# A minibinder against a SiaB family protein kinase

The target, a SiaB family protein kinase from Erwiniaceae or possibly one domain of it: MVKLFLENHEQSQKVRRRLFSSFVEIAQNILRYSQDSRALSHNDQLYRFGSLSLRYDGGRYYLESANLVGSDASVQLRGDLDSLRVMNADEIKQAYRSRLRAESPVWSKGANIGLLTLARDVSEPLEYCFQPLEASELSAFWLKATICHD

The starting binder, 93 residues long: NNYAELIIAFLFLLMGLPSNGPITIDIPYNPNPKSPPGFRITKEEGKKILEFFKEKMKELFKDDEELTEEDIEKVIERYLNFIKELVEELIEQ

This is the structural model for those sequences.
């Protein structure tokens, strides 16, 4: 069930853009990895499809997500997120533009454009956690993006 | 496929439906993510949804201080392709 509340009906176009971009990228992340995780479940169904929550509190918008990921995906995601965590804002912006402008049809390595978009849009560093599930190749992946209202 | 309905509905709310109150969207546990959506649209409705988001995104991204118009076109194309995939899940077969 989707339940939507807006505590502030006046938001700048910049905040709206960041919320739109961040929501799309998190939703794509859930759909991408949830489909991969389904192939690893004990039956034809997933434990979780995914959860994505947007809330406003104290001048901040919080986008939080949770979904299951396979072990290979968790290693890749953690590496990408760890790499982003040690970059400053200018490095993130430059990496984002470089990735966006890359035209190669060949597979490339590094943080994907979706994670770079999130890192560019957030007002505070992305928060994330991976918790391995017992007796499984799956991990619970939690992600939180914070966007300050201006 | 229920997630396509939820994601599109949220995107509409972000783009043009202001309201007061906290925003919470939970994509709840779904043991069958390939189940058909509970709601279908026509092909013409799908085209209208895509044109709506294309125009809204042009407005939303036009003032990015760090991107060229060419960069913005790439961003919009990426997001339209995603929305197109969601719309295709909802179109009557």
């Amino acid at each position: 069930m989707v339940k939507l509340f807006l505590e502030n009906h006046e938001q700048s176009q910049k905040v709206r853009r960041r919320l739109f971009s961040s929501f799309v990228e998190i939703a794509q992340n859930i759909l991408r990895y949830s489909q991969d995780s389904r192939a690893l479940s004990h039956n034809d169904q997933l434990y979780r499809f995914g959860s994505l929550s947007l809330r406003y509190d104290g001048g901040r918008y919080y986008l939080e997500s949770a979904n299951l990921v396979g072990s290979d995906a968790s290693v890749q995601l953690r590496g990408d997120l760890d790499s982003l965590r040690v970059m400053n804002a200018d490095e993130i912006k430059q990496a984002y533009r470089s990735r966006l402008r890359a035209e190669s049809p060949v597979w490339s390595k590094g943080a994907n454009i979706g994670l770079l978009t999130l890192a560019r849009d957030v007002s505070e560093p992305l928060e994330y956690c991976f918790q391995p599930l017992e007796a499984s190749e799956l991990s619970a992946f939690w992600l939180k993006a914070t966007i300050c209202h201006d | 496929n229920n997630y396509a309905e939820l994601i599109i509905a949220f995107l509409f709310l972000l783009m043009g439906l202001p309201s007061n109150g906290p925003i919470t969207i939970d994509i709840p546990y779904n043991p069958n993510p390939k189940s058909p959506p509970g709601f279908r649209i026509t092909k013409e409705e799908g085209k209208k949804i895509l044109e709506f988001f294309k125009e809204k995104m042009k407005e939303l991204f036009k003032d990015d201080e760090e991107l060229t118009e060419e960069d913005i076109e790439k961003v919009i194309e990426r997001y339209l392709n995603f929305i197109k995939e969601l719309v295709e899940e909802l179109i009557e077969q």

The site combines a hydrophobic helical face of the target (Phe20, Phe23, Val24, Leu31), a neighboring strand (Phe49 to Arg55) and a basic flank (Arg17, Lys93, Arg97, Arg101, Arg120). The starting binder covers the hydrophobic face with side chains from its three helices and meets the flank with acidic residues.

All structures and binding effects here are computed, not measured. Each candidate carries mutations in the binder and is compared with the baseline, the best design up to that point.

## 1. Positions 64 and 68

The first candidate has glutamate in place of Asp64, which forms a salt bridge with target Arg120, and aspartate in place of Thr68, which grazes target Arg101. Incorporating these mutations is predicted to leave affinity about the same, so the baseline stands.

Glu64 pairs with target Arg17 instead, Asp68 remains peripheral, and binder Glu66 loses its bridge to target Arg120. The exchange of charged partners apparently brings no net gain.

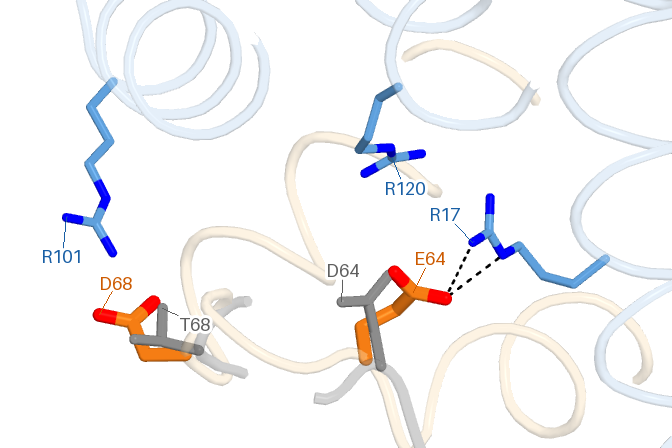
Glutamate in place of Asp64 and aspartate in place of Thr68 near target Arg17, Arg101 and Arg120, with old side chains gray, new ones orange and target residues blue. Throughout, dashed lines are the polar contacts of just the one model drawn; the text counts only contacts that most of the models share.

## 2. Positions 7 and 10

In the first helix, glutamate stands in place of Ile7, which touches target Phe23 and Leu31, and tryptophan in place of Phe10, which touches target Phe23 and Leu54. Judged against the baseline, this variant's predicted hold is looser, and it is set aside.

Trp10 extends to target Leu52 and Ser53, but Glu7 loses Leu31. A carboxylate is costly to bury against hydrophobic residues, although the bulky indole may share the blame.

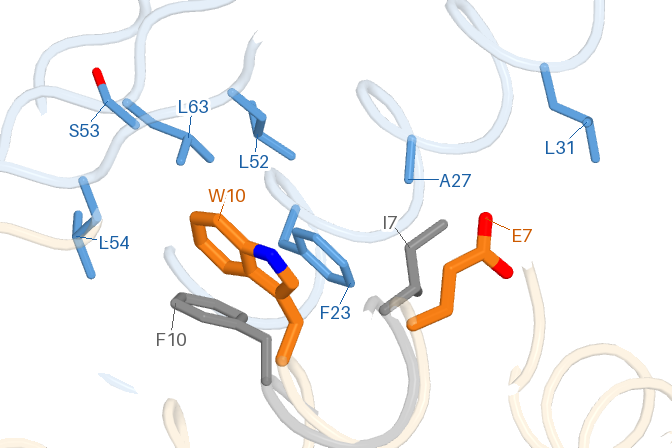
Tryptophan in place of Phe10 and glutamate in place of Ile7, with target Phe23, Leu31, Leu52 and Leu54.

## 3. Positions 6 and 22

This binder carries alanine in place of both Leu6, in the first helix, and Pro22, in a loop; neither original residue has a steady target contact. It roughly matches the baseline in predicted binding and is not adopted.

Ala6 makes no lasting contact and Ala22 only brushes target Tyr56. In this pose, neither side chain seems to matter much.

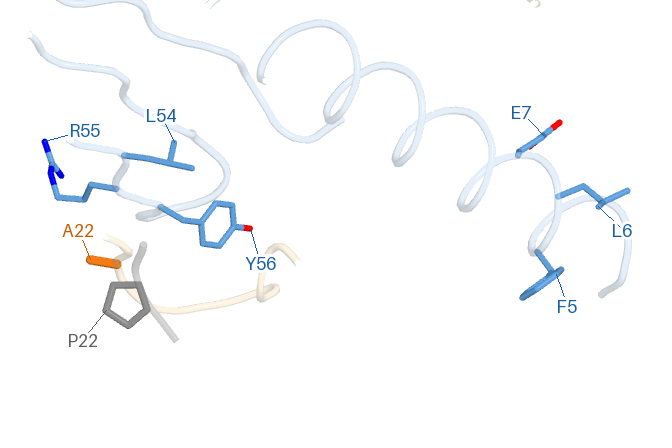
Alanine in place of Pro22, near target Leu54, Arg55 and Tyr56.

## 4. Positions 13 and 61

Here isoleucine stands in place of Leu13, a first-helix residue without steady target contact, and tyrosine in place of Phe61, which lies against target Arg17 and Phe20 from the second helix. The pair leaves the design a stronger predicted binder, and it becomes the baseline.

The pose shifts, settling Ile13 among target Leu19, Phe20, Phe23 and Leu54. Tyr61 keeps the old ring's contacts and adds a hydrogen bond to target Ser21. Binder Phe10 gains target Val24 and Ala27 while leaving Leu54. Both hydrophobic burial and the new hydroxyl plausibly help, but their shares cannot be separated.

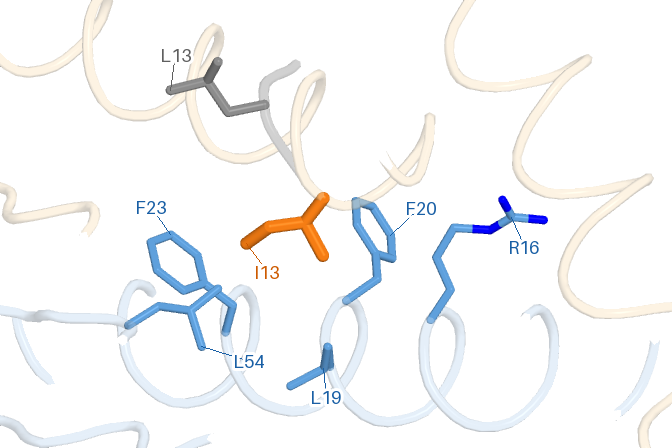
Isoleucine in place of Leu13 among target Leu19, Phe20, Phe23 and Leu54, with the old binder laid onto the new pose.

## 5. Positions 18 and 20

This candidate has leucine in place of Pro18 and glutamate in place of Asn20, loop residues that make no steady contact with the target. Incorporating them is expected to reduce affinity, so the baseline is kept.

The new residues make no steady contact either, yet the pose moves, and binder Ala9, Phe10 and Ile13 each lose some hydrophobic packing. The effect is probably indirect, perhaps through the shape of the loop.

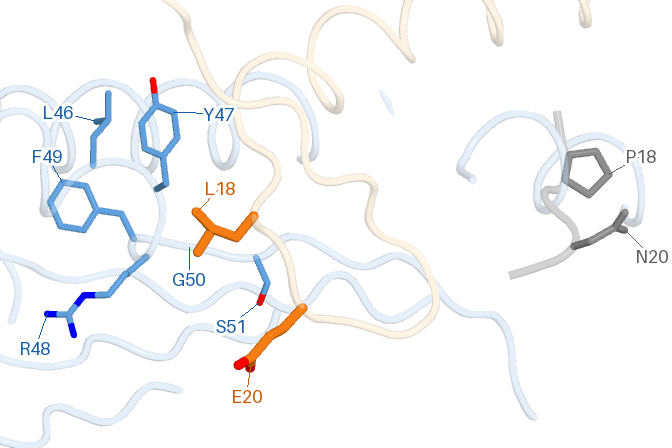
Leucine in place of Pro18 and glutamate in place of Asn20, with target Leu46 to Ser51 and the old binder laid onto the new pose.

## 6. Positions 66 and 79

Aspartate stands in place of loop residue Glu66, which bridges to target Lys93 and Arg120, and arginine in place of Tyr79. From the third helix, that tyrosine covers target Ser21, Val24 and Glu25 and hydrogen-bonds to Glu25. The variant's modelled hold is far looser than the baseline's, and it is dropped.

Asp66 keeps the Arg120 bridge but not the one to Lys93. Arg79 touches the same residues as tyrosine, bridging to Glu25 and hydrogen-bonding to Ser21. These contacts do not explain so large a loss; possibly a flexible, charged chain covers Val24 less well than a ring.

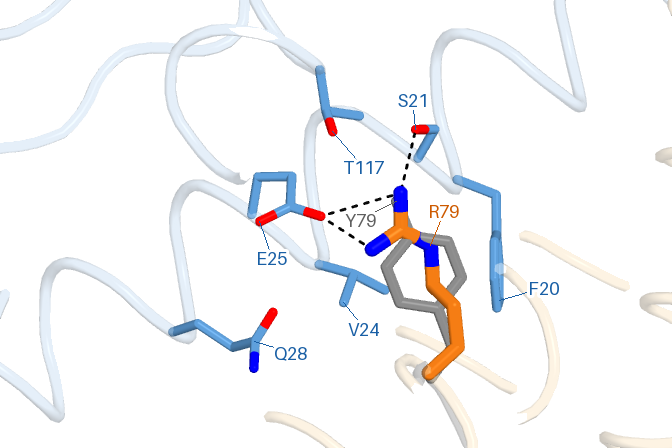
Arginine in place of Tyr79, with target Ser21, Val24 and Glu25.

## 7. Positions 66 and 71

This binder carries asparagine in place of Glu66, the partner of target Lys93 and Arg120, and glutamate in place of Asp71, which touches target Leu100 and bridges to Arg101 from the third helix. Its computed binding about equals that of the baseline, which remains.

Asn66 gives up its salt bridges, and binder Asp64 also loses target Arg120. The longer Glu71, however, pairs with both Arg97 and Arg101 of the target, which may compensate.

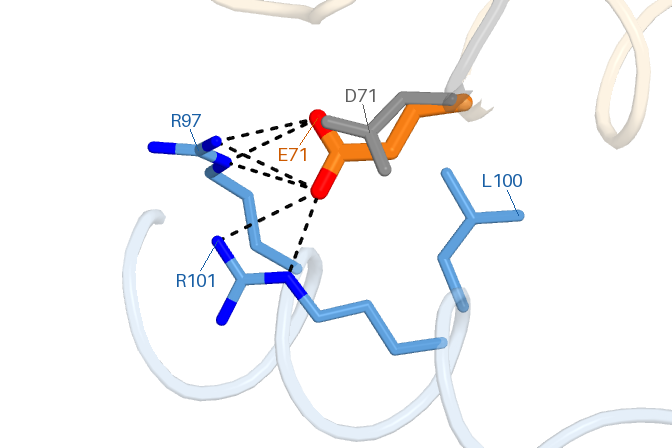
Glutamate in place of Asp71, with target Arg97, Leu100 and Arg101.

## 8. Positions 25 and 61

Methionine stands in place of Ile25, a strand residue whose backbone hydrogen-bonds to that of target Leu52, and lysine in place of Tyr61, which engages target Arg17, Phe20 and Ser21. The mutations leave the design a much weaker predicted binder and are not retained.

In a shifted pose, Met25 touches target Phe23 but lacks the backbone bond, and Lys61 has no steady partner. Lysine probably suits a spot beside an arginine poorly, and methionine favors strand geometry less than isoleucine does. Either could contribute.

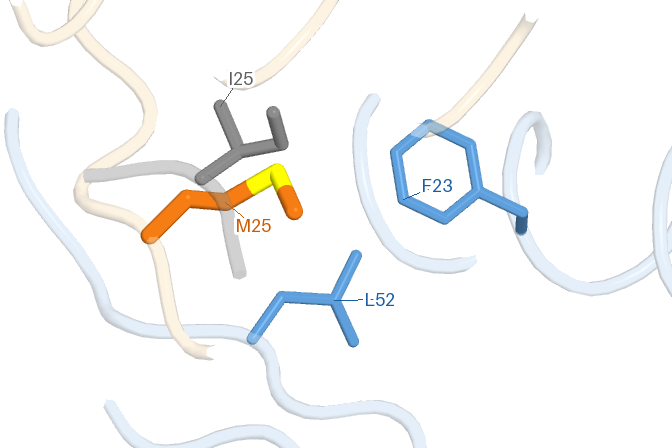
Methionine in place of Ile25, with target Phe23 and Leu52.

## 9. Positions 10 and 26

This candidate has asparagine in place of Phe10, which rests against target Phe23, Val24 and Ala27, and isoleucine in place of strand residue Asp26, which bridges to target Arg48. Incorporating the pair is predicted to reduce affinity, and the baseline is unchanged.

The pose shifts: Asn10 retains only Phe23, Ile26 merely skims target Leu52, and binder Ile13 leaves target Leu19 and Phe20. A small amide is likely a poor filler for a hydrophobic patch, though the lost salt bridge may also count.

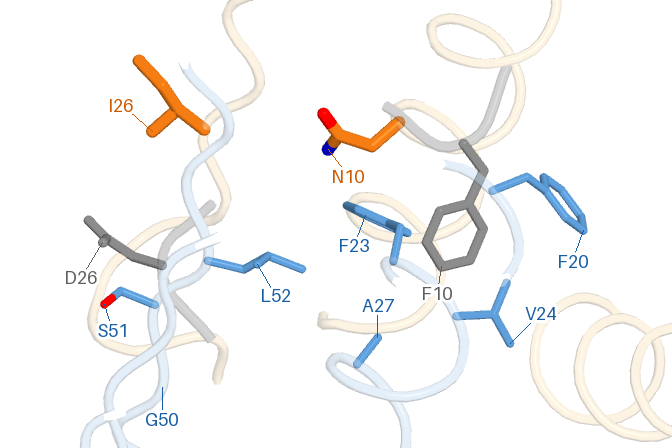
Asparagine in place of Phe10 and isoleucine in place of Asp26, with target Phe23, Val24, Ala27 and Leu52.

## 10. Positions 23 and 71

Threonine stands in place of strand residue Ile23, which meets target Leu54 through both packing and backbone hydrogen bonding, and asparagine in place of Asp71, the partner of target Arg101. Against the baseline, the variant's predicted hold is far looser, and it is discarded.

No reliable pose emerges, so the new contacts are unknown. Reduced hydrophobicity at the strand and loss of the charge facing Arg101 are both possible causes.

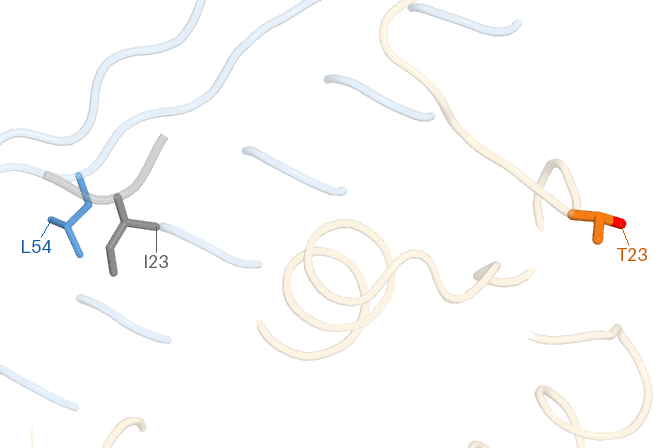
Threonine in place of Ile23 beside target Leu54, with the variant laid onto the earlier design's pose.

## 11. Positions 23 and 66

This binder carries glutamine in place of Ile23, the neighbor of target Leu54, and phenylalanine in place of Glu66, which pairs with target Lys93 and Arg120. It underperforms the baseline in predicted binding and goes no further.

Gln23 preserves the backbone bond to Leu54 but not the packing. Phe66 lies along target Lys93 and Arg97 without any salt bridge, and binder Asp64 loses target Arg120. Since an uncharged residue 66 is tolerated in candidate 7, albeit beside Glu71, suspicion leans toward the polar residue at 23.

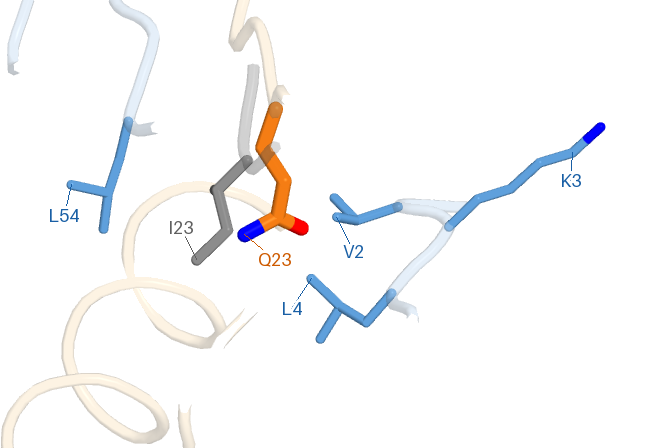
Glutamine in place of Ile23, with target Leu4 and Leu54.

## 12. Positions 53 and 63

Valine stands in place of Phe53, a second-helix residue in faint contact with target Phe20, and tyrosine in place of loop residue Asp63, which bridges to target Arg17. The result is predicted to be about as good a binder as the baseline, which stays.

Val53 has no steady contact, while Tyr63 lies against target Glu10, Gln13 and Lys14. This added surface may offset the missing salt bridge.

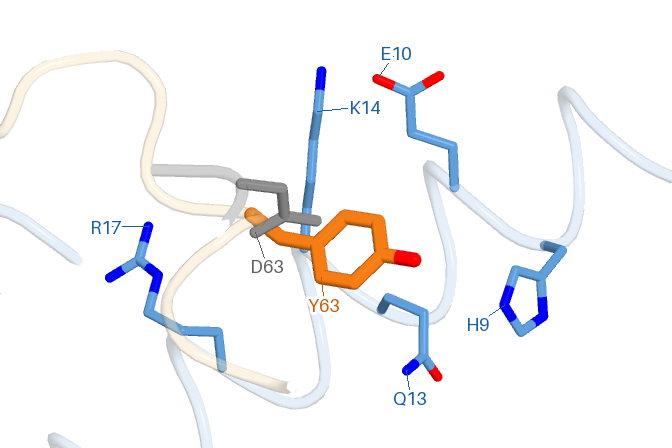
Tyrosine in place of Asp63, with target Glu10, Gln13, Lys14 and Arg17.

## 13. Positions 10 and 66

This candidate has methionine in place of Phe10, which covers target Phe23, Val24 and Ala27, and aspartate in place of Glu66, which bridges to target Lys93 and Arg120. Incorporating them is not expected to alter affinity appreciably, and neither is carried forward.

Met10 touches target Phe20, Phe23 and Val24, and Asp66 keeps the Arg120 bridge. Position 10 thus seems to need hydrophobic bulk more than an aromatic ring. The tolerance of Asp66 here also points to Arg79 as the likelier liability in candidate 6.

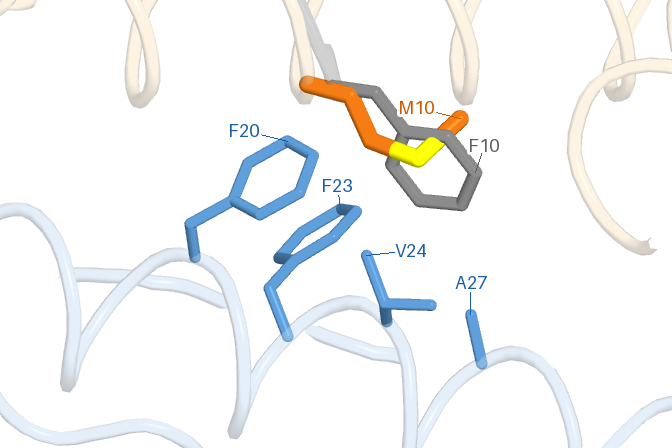
Methionine in place of Phe10, with target Phe20, Phe23, Val24 and Ala27.

## 14. Positions 25 and 66

Valine stands in place of Ile25, whose backbone pairs with target Leu52, and aspartate in place of Glu66, the partner of target Lys93 and Arg120. Judged against the baseline, this variant's modelled hold is firmer, and it becomes the new baseline.

Val25 maintains the backbone bond, while Asp66 bridges to Arg120 and leaves Lys93. No new contact explains the gain. Valine, smaller but still beta-branched, may fit the strand junction better, although neither mutation is tested alone.

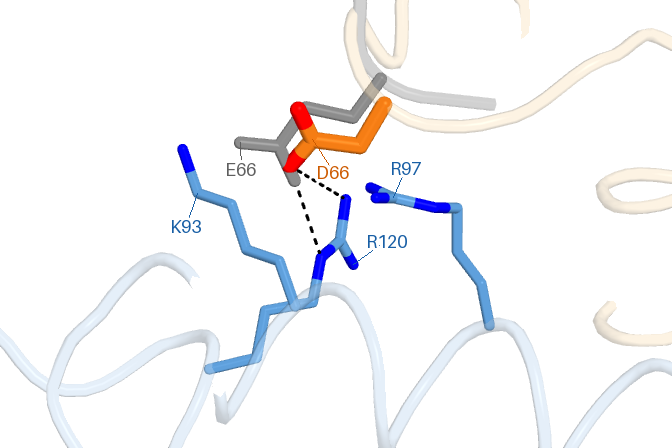
Aspartate in place of Glu66, with target Lys93, Arg97 and Arg120.

## 15. Positions 18 and 74

This binder carries leucine in place of Pro18, which now grazes target Leu6, and arginine in place of Lys74, a third-helix residue that touches target Leu100 and hydrogen-bonds to the backbone of Arg101. It falls far short of the baseline in predicted binding and is not kept.

Leu18 reaches target Arg16 and Phe20, but the pose shifts and binder Leu6, Ala9 and Phe10 lose packing. Arg74 gives up the hydrogen bond and brings its positive charge close to Arg101. Repulsion may contribute, as may the loop change, since Leu18 also accompanies a shifted pose in candidate 5.

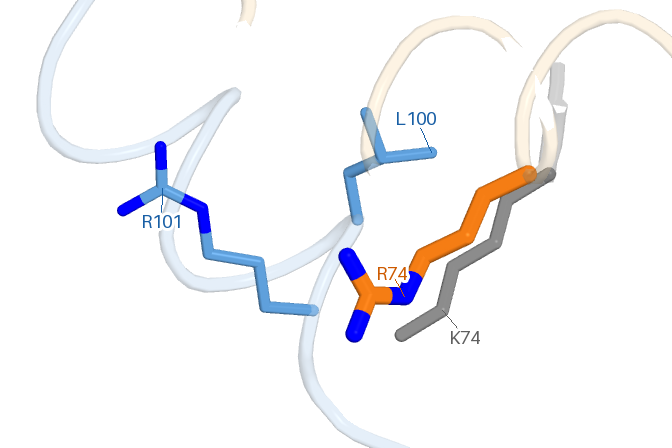
Arginine in place of Lys74, with target Leu100 and Arg101.

## What the target favors

The best design overall is candidate 14: NNYAELIIAFLFILMGLPSNGPITVDIPYNPNPKSPPGFRITKEEGKKILEFFKEKMKELYKDDEDLTEEDIEKVIERYLNFIKELVEELIEQ

It differs from the start by Ile13, Val25, Tyr61 and Asp66, and is predicted to bind better, with a confidently modelled interface.

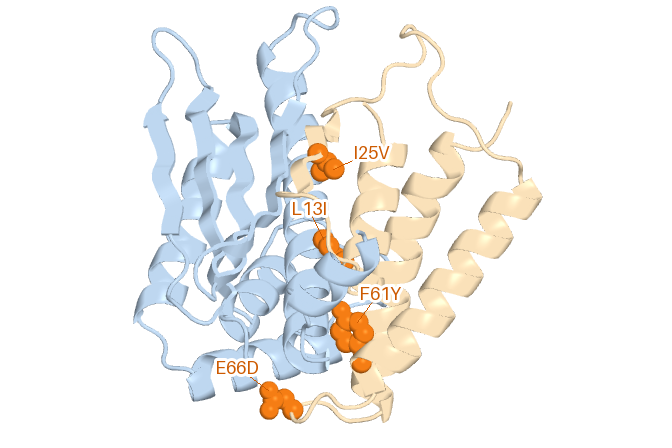
The whole final complex, with the target pale blue, the binder pale orange and side chains that differ from the start as orange spheres.

The predictions favor hydrophobic side chains over the target's Phe20, Phe23 and Val24: phenylalanine or methionine at binder position 10 and isoleucine at 13. They favor tyrosine at binder positions 61 and 79, where a ring supplies packing and a hydroxyl can reach target Ser21 or Glu25. Along the strand, hydrophobic, beta-branched residues at binder positions 23 and 25 suit backbone pairing with target Leu54 and Leu52. The target's basic flank is well met by acids at binder positions 64, 66 and 71, with some freedom in length and partner.

Because the mutations come in pairs, the cautions are inferences. The predictions argue against polar or charged residues at binder positions 7, 10 and 23, positive charges at 61 and 79, arginine at 74 beside target Arg101, and leucine in place of the binder's Pro18.